Target, a Burkholderia acetyltransferase (possibly one domain of the protein): MSTPSKIETARLTLRRWQPVDAGALSALHADPDVTAWLARGPMSVDEASDVIARFDAHFDAYGFGPWAVERRADGMLIGVCGLSREVRATHPMAPCVEIMWRQARHAWGHGYVAEAAAAALADGFERIGLGEILAWTADTNLRSQHVMQRLGMQRQPARDFDHPALPEGHALRRHVVYAARAAGLAGA

Starting design, a 65-residue minibinder: MKKLTKEERIEISRLMGKEEPFGLSQSDAEITPKLDDEELIKLAQMIAKEAFSEEDKKKLEEITK

In silico complex, binder last:
């Protein structure tokens, strides 16, 4: 309940989800270019409402979570960005706090992900008092690594892991880990 | 057993997506469209063990039997 209602950047508002966002979240996942990369499949409005409730529950449980990302110029919901706690005992990186992001295809190419993610990282360190925030991806996913590098996150080679669902030799098996710490974000 | 229809792949992906953010990492979501049927099933089973409701575990078992 003590979580702020929003974080503002130069062009974006990262805000708490509202029930009326379900339509926009559903529409974001109806774009085949988005779903081809996230493999969530189509998301009905009812399913989007459930996802919003889970995002909001994360804020209730931990004081942080995935924000609704709104573009200030036109008020359009363009994505999701924020911090989530990984608590599954079977995940190689658990326990930790992960940064995540998702953006509508039409909003790509304007640096919005990096802008939103930088604000979410700063909030995690400054308001929440987190010691460390992680991101990881397949070692072959150079686009995601580029975002992590632009955010000033540091490679953690000793923490790299093999995805447990993938066989030896699979192109997506090896995952690389990046970390952010408040001292490591010089120039943020 | 290891071959899935397009509709079955979508349904497995929807079951996993219901667990976001608690039971599905961003990297898991990003790699899923590139997995073959056996790999997708294994990922879903790993997530299901800790995260799915009993109803959703049953749905996954029915799809993958």
């Amino acid at each position: 309940m003590s979580t702020p209602s929003k974080i503002e950047t130069a062009r974006l508002t990262l805000r708490r989800w509202q029930p009326v966002d379900a339509g926009a979240l559903s529409a974001l996942h109806a774009d085949p270019d988005v779903t081809a990369w996230l493999a969530r499949g189509p998301m009905s409005v009812d399913e989007a409402s459930d996802v919003i409730a889970r995002f909001d529950a994360h804020f209730d449980a931990y004081g942080f979570g995935p924000w609704a990302v709104e573009r200030r110029a036109d008020g359009m919901l363009i994505g999701v960005c924020g911090l989530s706690r990984e608590v599954r005992a079977t995940h190689p990186m658990a326990p930790c706090v992960e940064i995540m992001w998702r953006q509508a295809r039409h909003a790509w190419g304007h640096g919005y992900v990096a802008e939103a993610a930088a604000a979410a990282l700063a909030d995690g360190f400054e308001r929440i008092g987190l010691g460390e925030i992680l991101a990881w991806t397949a070692d072959t996913n150079l686009r995601s690594q580029h975002v992590m590098q632009r955010l000033g996150m540091q490679r953690q080679p000793a923490r790299d892991f093999d995805h447990p669902a993938l066989p030896e030799g699979h192109a997506l098996r090896r995952h690389v880990v990046y970390a952010a710490r408040a001292a490591g974000l010089a120039g943020a | 057993m290891k071959k899935l229809t397009k509709e079955e792949r979508i349904e497995i992906s929807r079951l996993m997506g219901k667990e976001e953010p608690f039971g599905l990492s961003q990297s898991d979501a990003e790699i899923t469209p590139k997995l073959d049927d056996e790999e997708l099933i294994k990922l879903a089973q790993m997530i299901a063990k800790e995260a799915f409701s009993e109803e959703d575990k049953k749905k996954l078992e029915e799809i993958t039997k």

The site runs from the target's Ala36–Pro42 stretch and the helix bearing Arg54 and His58, across strands carrying Glu98, Trp101, Arg102 and Trp136, to loops around Arg88 and His163. The binder's first helix lies by target Arg40, and the following loop pairs its Glu20 with target Arg40 and Arg102. Its second helix presents Gln26, Ser27 and Asp28 to the middle of the site, while its third rests on the target's loops. All structures and outcomes here are model predictions, with nothing measured experimentally. Swaps are in the binder, and each mutant is compared with the parent, the best design so far.

Q26L/E30I underperforms in silico. In the parent, binder Gln26 packs against target Met100 and hydrogen-bonds to the backbone of Trp101, while binder Glu30 grazes target Thr137, Asn141 and Ser144. The mutant has no reliable pose. Both new side chains are purely hydrophobic, so they may leave polar groups on the target without partners.

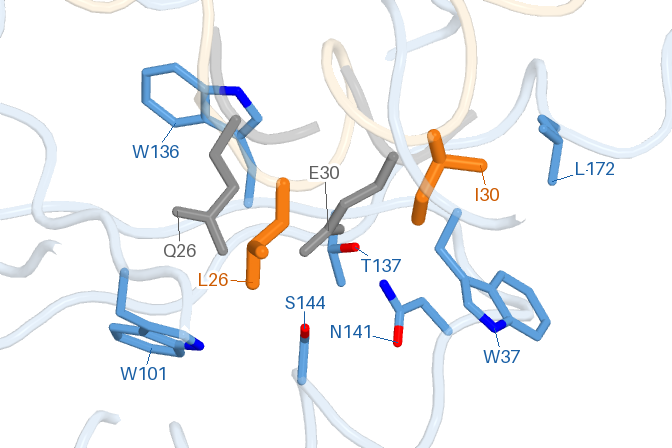
Q26L/E30I near target Trp101, Thr137, Asn141 and Ser144, with old side chains in gray, new ones in orange and target residues in blue. Throughout, dashed lines are the polar contacts of just the one model drawn; some don't hold up in repeat predictions, and the text doesn't count them.

I10H/F22W/S25L is strongly disfavored by the calculation. Binder Ile10 originally only brushes target Gly41 and Pro42, Phe22 lies against target Arg54, Ala57 and His58, and Ser25 sits on target Trp136. The mutant cannot be placed with confidence. Enlarging two residues in one short loop could crowd the interface, though the histidine may also contribute.

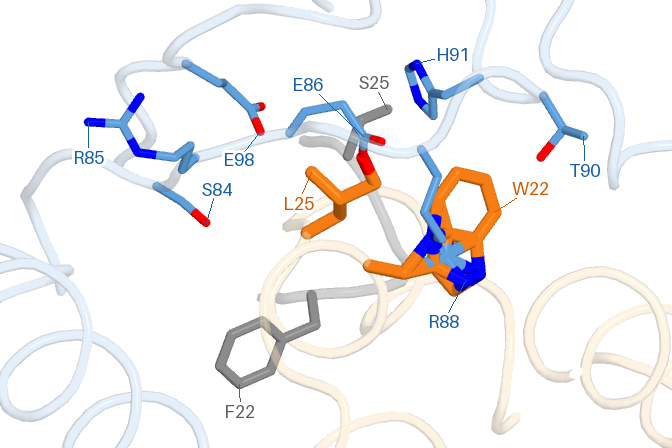
F22W and S25L with target Ser84, Arg85, Glu86, Arg88 and Glu98.

With D28S/I31A, predicted affinity decreases sharply. The parent's Asp28 forms a salt bridge with target Arg88 and a hydrogen bond to His163, and its Ile31 packs on target His163 and Leu172. Serine has no charge and alanine offers little surface, which plausibly explains why no dependable pose emerges.

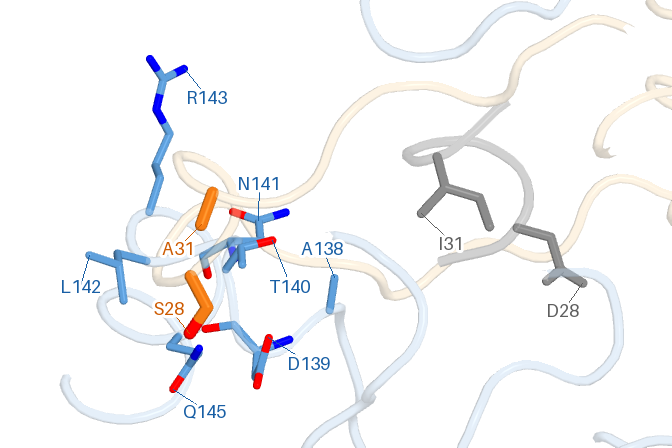
D28S/I31A, overlaid on the parent's pose, with target residues Ala138 to Arg143 and Gln145.

F22Y/A51L/T64I is predicted to boost binding greatly. Tyr22 keeps the old phenylalanine's contact with target His58 but trades Arg54 and Ala57 for Tyr62 and Val87. Binder Leu51, in the third helix, reaches target Arg88, where alanine makes no steady contact. Position 64, in the fourth helix, has no lasting target contact either way, and binder Ala29 now packs on target Leu38. Broader packing around target Val87 and Arg88 is a reasonable explanation, but no swap is isolated. All three are carried into the new parent.

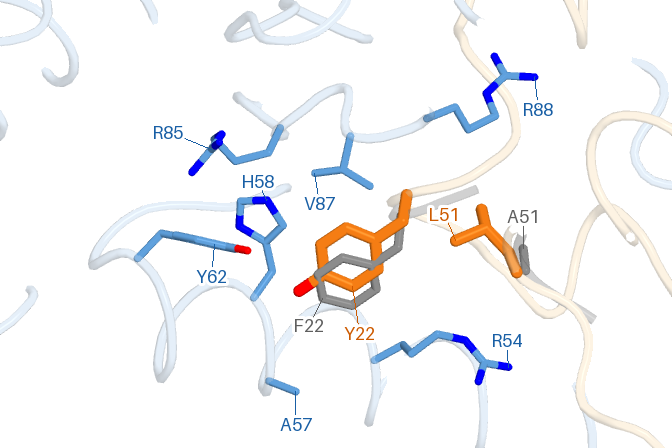
F22Y and A51L with target Arg54, His58, Tyr62, Val87 and Arg88.

S13I/L24F/T32I underperforms by a wide margin in silico. Ile13 packs on target Ala39 and Arg40, where serine merely skims Arg40 and Gly41. Phe24 also packs on target Ala39 and Arg40, but lacks the hydrogen bond from Leu24's backbone to Arg40. Ile32 retains threonine's contact with target Ala39, and binder Leu43 settles on target Ala165. Added packing evidently does not suffice, and the lost backbone bond may matter more.

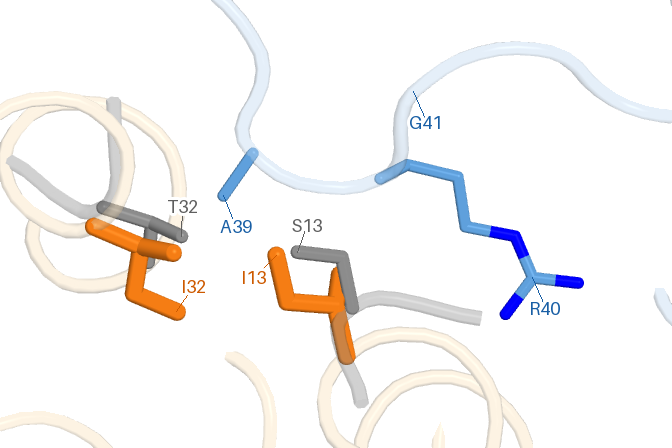
S13I and T32I with target Ala39, Arg40 and Gly41.

Q26M/P33L is predicted to be highly deleterious. Methionine resembles binder Gln26 in size but lacks the amide that bonds to the backbone of target Trp101. Leucine replaces a compact proline nestled against target Ala36 and Ala39. The mutant's placement is uncertain, and either lost polarity or extra bulk could be responsible.

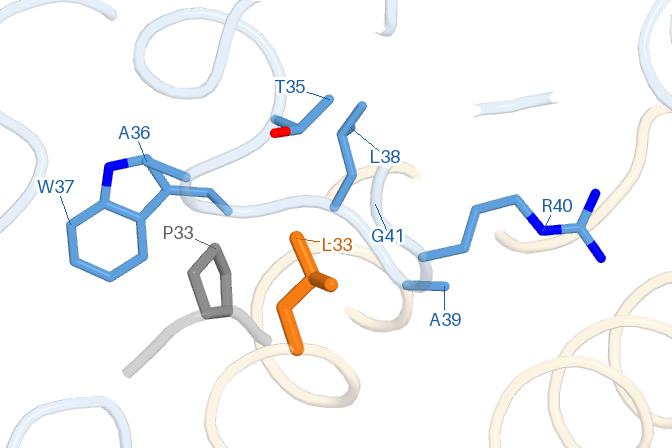
P33L beside target residues Thr35 to Gly41.

The calculation heavily disfavors T32V/L43K. Binder Thr32 rests on target Ala39, and Leu43 lightly touches target His163 and Ala165. These modest contacts do not explain the loss of a credible pose. Valine preserves threonine's shape, so the more drastic change is lysine, which might disturb the binder's own packing or bring positive charge near target Arg88.

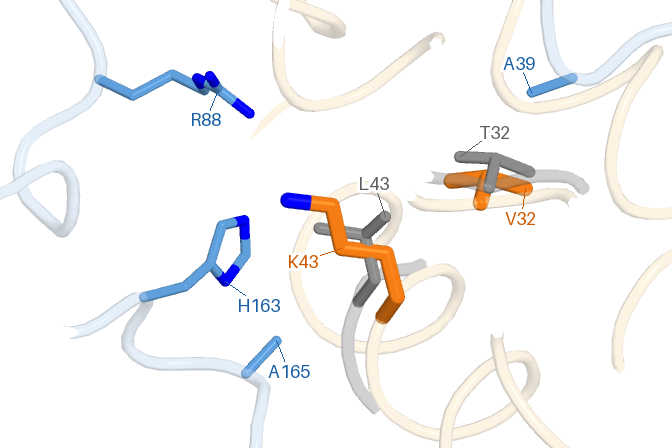
T32V/L43K with target Ala39, Arg88, His163 and Ala165.

E20V/S27G is predicted to diminish binding severely. The parent's Glu20 forms salt bridges with target Arg40 and Arg102, and its Ser27 packs on target Trp136 and hydrogen-bonds to His175. No convincing pose remains. Valine cannot balance the arginines, and glycine both removes a hydroxyl and tends to loosen a helix, so each swap has a likely cost.

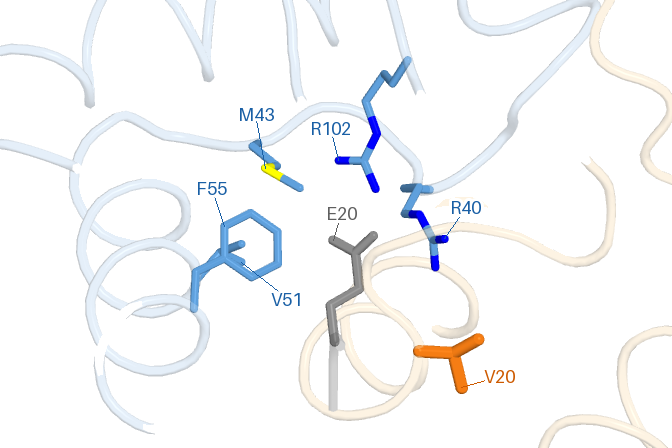
E20V, overlaid on the parent's pose, with target Arg40, Phe55 and Arg102.

Predicted affinity decreases steeply for Y22E/Q26K/I47F. Glutamate replaces the binder ring lying on target His58, Tyr62 and Val87. Lysine puts a positive charge where binder Gln26 meets the backbone of target Trp101, and phenylalanine enlarges a residue that only grazes target Arg88. The model finds no reliable arrangement, perhaps because charges suit neither of the first two positions.

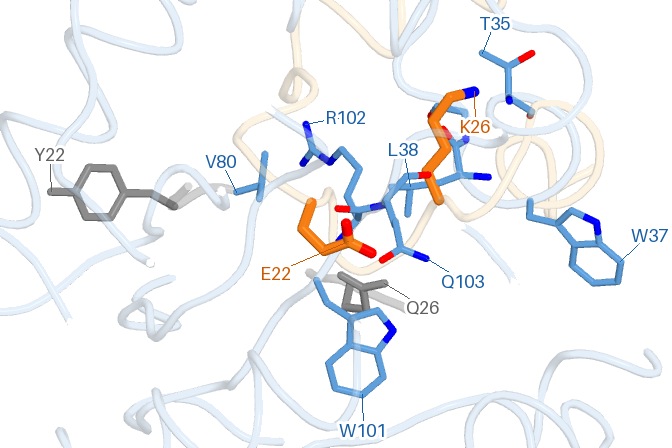
Y22E and Q26K, overlaid on the parent's pose, with target Trp37, Leu38, Trp101 and Arg102.

T32V/E50D is predicted to be neutral. Val32 packs on target Ala39 as threonine does. Asp50, though shorter than glutamate, keeps the packing on target Arg88, Ala89 and Thr90 and the hydrogen bonds to the latter two. Both conservative swaps appear tolerated, which points to L43K as the likelier cause of the T32V/L43K result. The parent stays as it is.

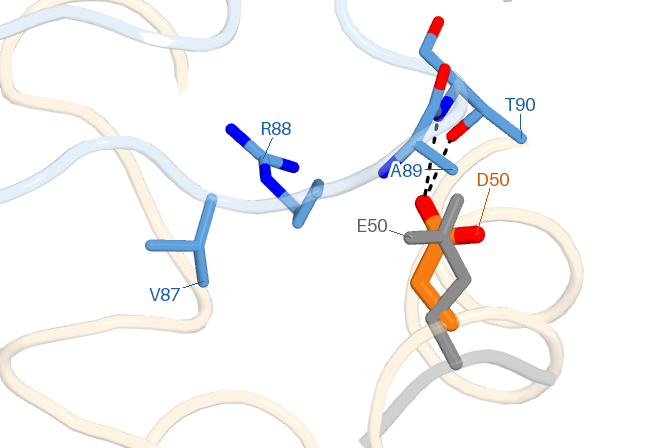
E50D with target Val87, Arg88, Ala89 and Thr90.

K34M/L35Y/L51A falls far short of the parent in silico. Before the swaps, binder Lys34 packs on target Leu172, Leu35 brushes target Leu166, and Leu51 covers target Arg88. Afterwards the pose is unresolved. Returning to alanine presumably gives up the Arg88 contact, but the starting design docks with alanine there, so the methionine or bulky tyrosine probably contributes.

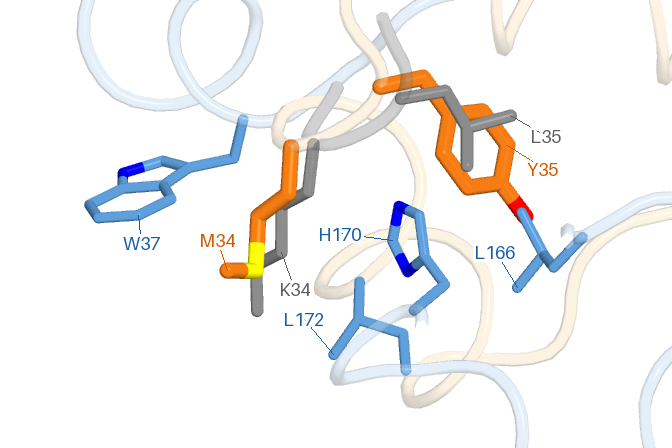
K34M and L35Y with target Trp37, Leu166, His170 and Leu172.

With S13I/M46W, predicted affinity increases substantially. Binder Met46 reaches only target Pro164 and Ala165, whereas Trp46 also packs on Arg88, Thr90, His91 and His163 and hydrogen-bonds to Thr90. Ile13 turns serine's glancing contact into packing on target Gly41. Elsewhere, binder Glu19 gains a salt bridge to target Arg54, Ser27 a hydrogen bond to target Trp136, and Glu30 packing on target Leu38. Binder Ile31, Glu39 and Lys42 lose packing on the target's His163–Leu166 loop.

The broad indole, with its hydrogen-bonding NH, seems well suited to bridging two target loops, although its effect is not separated from that of S13I. The latter's presence here also suggests that L24F or T32I accounts for the S13I/L24F/T32I result. This mutant becomes the parent.

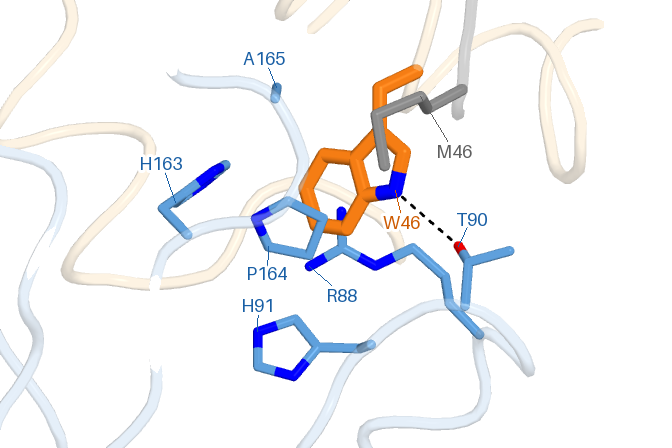
M46W with target Arg88, Thr90, His91, His163, Pro164 and Ala165.

E20S/Q26S/W46D is predicted to be strongly deleterious. Binder Glu20's salt bridges to target Arg40 and Arg102, Gln26's reach to target Trp101 and Trp46's span across the target loops all depend on side chains that are now much shorter. No trustworthy pose results, and the cost cannot be divided among the swaps.

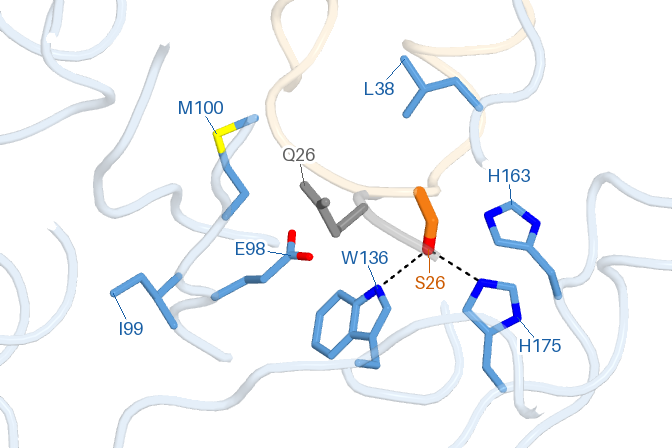
Q26S with target Leu38, Glu98, Ile99, Met100 and Trp136.

K18R/E30K/I31L underperforms markedly in silico. Arg18 preserves the bond from the binder's backbone to target Arg54, and Leu31 adds target His163 and His175 to isoleucine's contact with Leu172. The parent's Glu30 packs on target Leu38 and hydrogen-bonds to Thr137, Asn141 and Ser144, but Lys30 keeps only Ser144. Binder Gln26 gains contacts with target Ile99 and Trp101, while binder Ile13, Leu24 and Ser25 lose ones with target Gly41, Arg40 and Trp136, respectively. The charge reversal is the leading suspect, since lysine cannot accept hydrogen bonds as a carboxylate does.

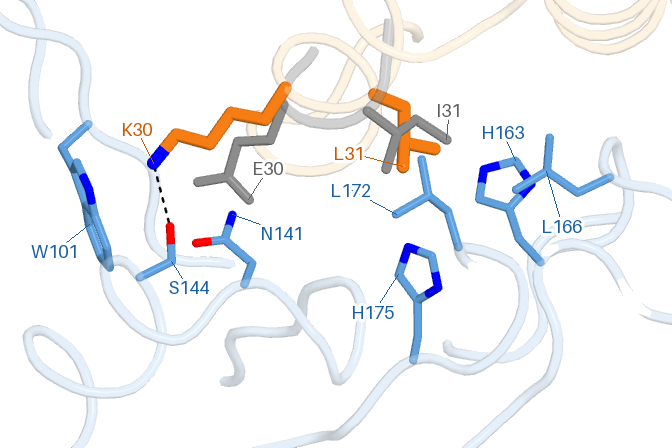
E30K and I31L with target Asn141, Ser144, His163, Leu172 and His175.

G23P/E30D/K42E is predicted to diminish binding greatly. Pro23 loses the hydrogen bond from glycine's backbone to target Arg88, possibly because its ring constrains the loop. Asp30 keeps the charge but only grazes target Thr137, Asn141 and Ser144, suggesting that length matters too. Position 42 hardly touches target Ala165 with either side chain. Binder Ile13 also leaves target Gly41, and binder Glu19 and Glu20 lose their bonds to target Arg54.

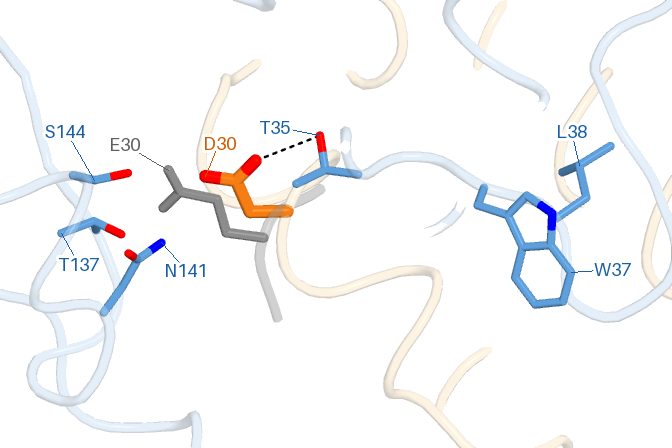
E30D with target Leu38, Thr137, Asn141 and Ser144.

P21L/Q26E/A29I is strongly disfavored by the calculation. The parent's Pro21 packs on target Arg54, Phe55 and His58, and its Ala29 lies close enough to target Ala39 for a hydrogen bond between backbones. The mutant has no well-defined pose. Larger side chains may not fit these spots, and glutamate, despite sharing glutamine's shape, lacks its hydrogen-bond donor and brings negative charge near target Glu98.

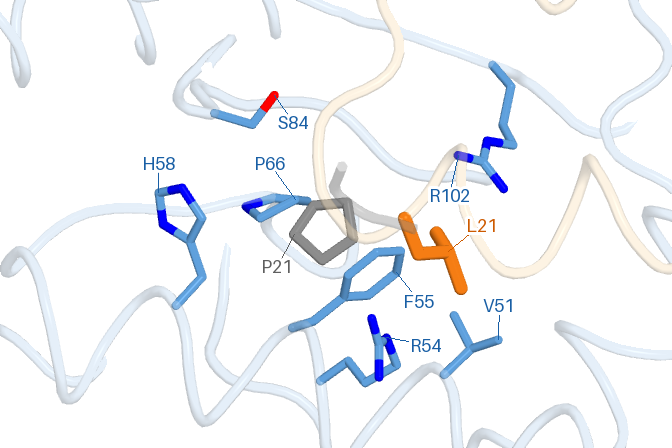
P21L, overlaid on the parent's pose, with target Arg54, Phe55, His58 and Pro66.

The best design overall carries S13I/F22Y/M46W/A51L/T64I. It far outperforms the starting design in silico, and its interface is predicted with confidence.

Final design: MKKLTKEERIEIIRLMGKEEPYGLSQSDAEITPKLDDEELIKLAQWIAKELFSEEDKKKLEEIIK

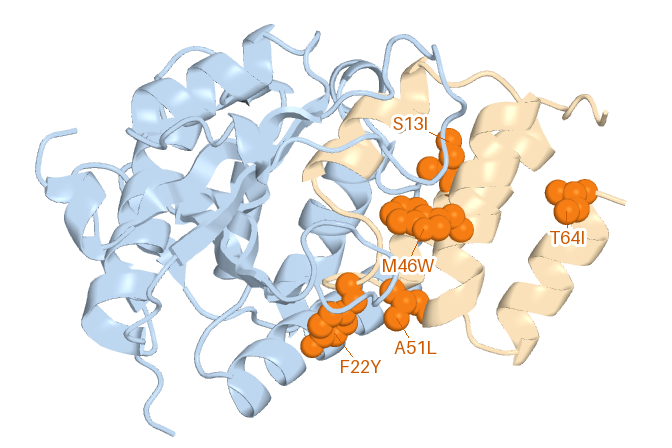
The final complex, with the target in pale blue, the binder in pale orange and side chains that differ from the start as orange spheres.

For this target, the predictions favor a polar center with larger packing residues around it, although every inference comes from swaps made in groups. Binder Glu20 and Asp28 supply negative charge for target Arg40, Arg102 and Arg88. Binder Glu30 has the reach and chemistry for target Thr137, Asn141 and Ser144, and Ser27 offers a small hydroxyl to target Trp136 and His175. Position 26 appears to want a neutral amide for the backbone of target Trp101, since every mutant replacing this glutamine fares worse.

Around that center, the favored designs have tryptophan at 46 between the target's Arg88 and His163 loops, leucine at 51 on target Arg88, tyrosine at 22 on target His58 and isoleucine at 13 on target Gly41. Valine at 32 and aspartate at 50 appear tolerated. The calculations argue against removing or shortening the central polar groups, placing lysine at 30 or 43, and adding bulk or rigidity at binder Pro21, Gly23, Leu24, Ser25, Ala29 or Pro33, where the chain runs close to the target.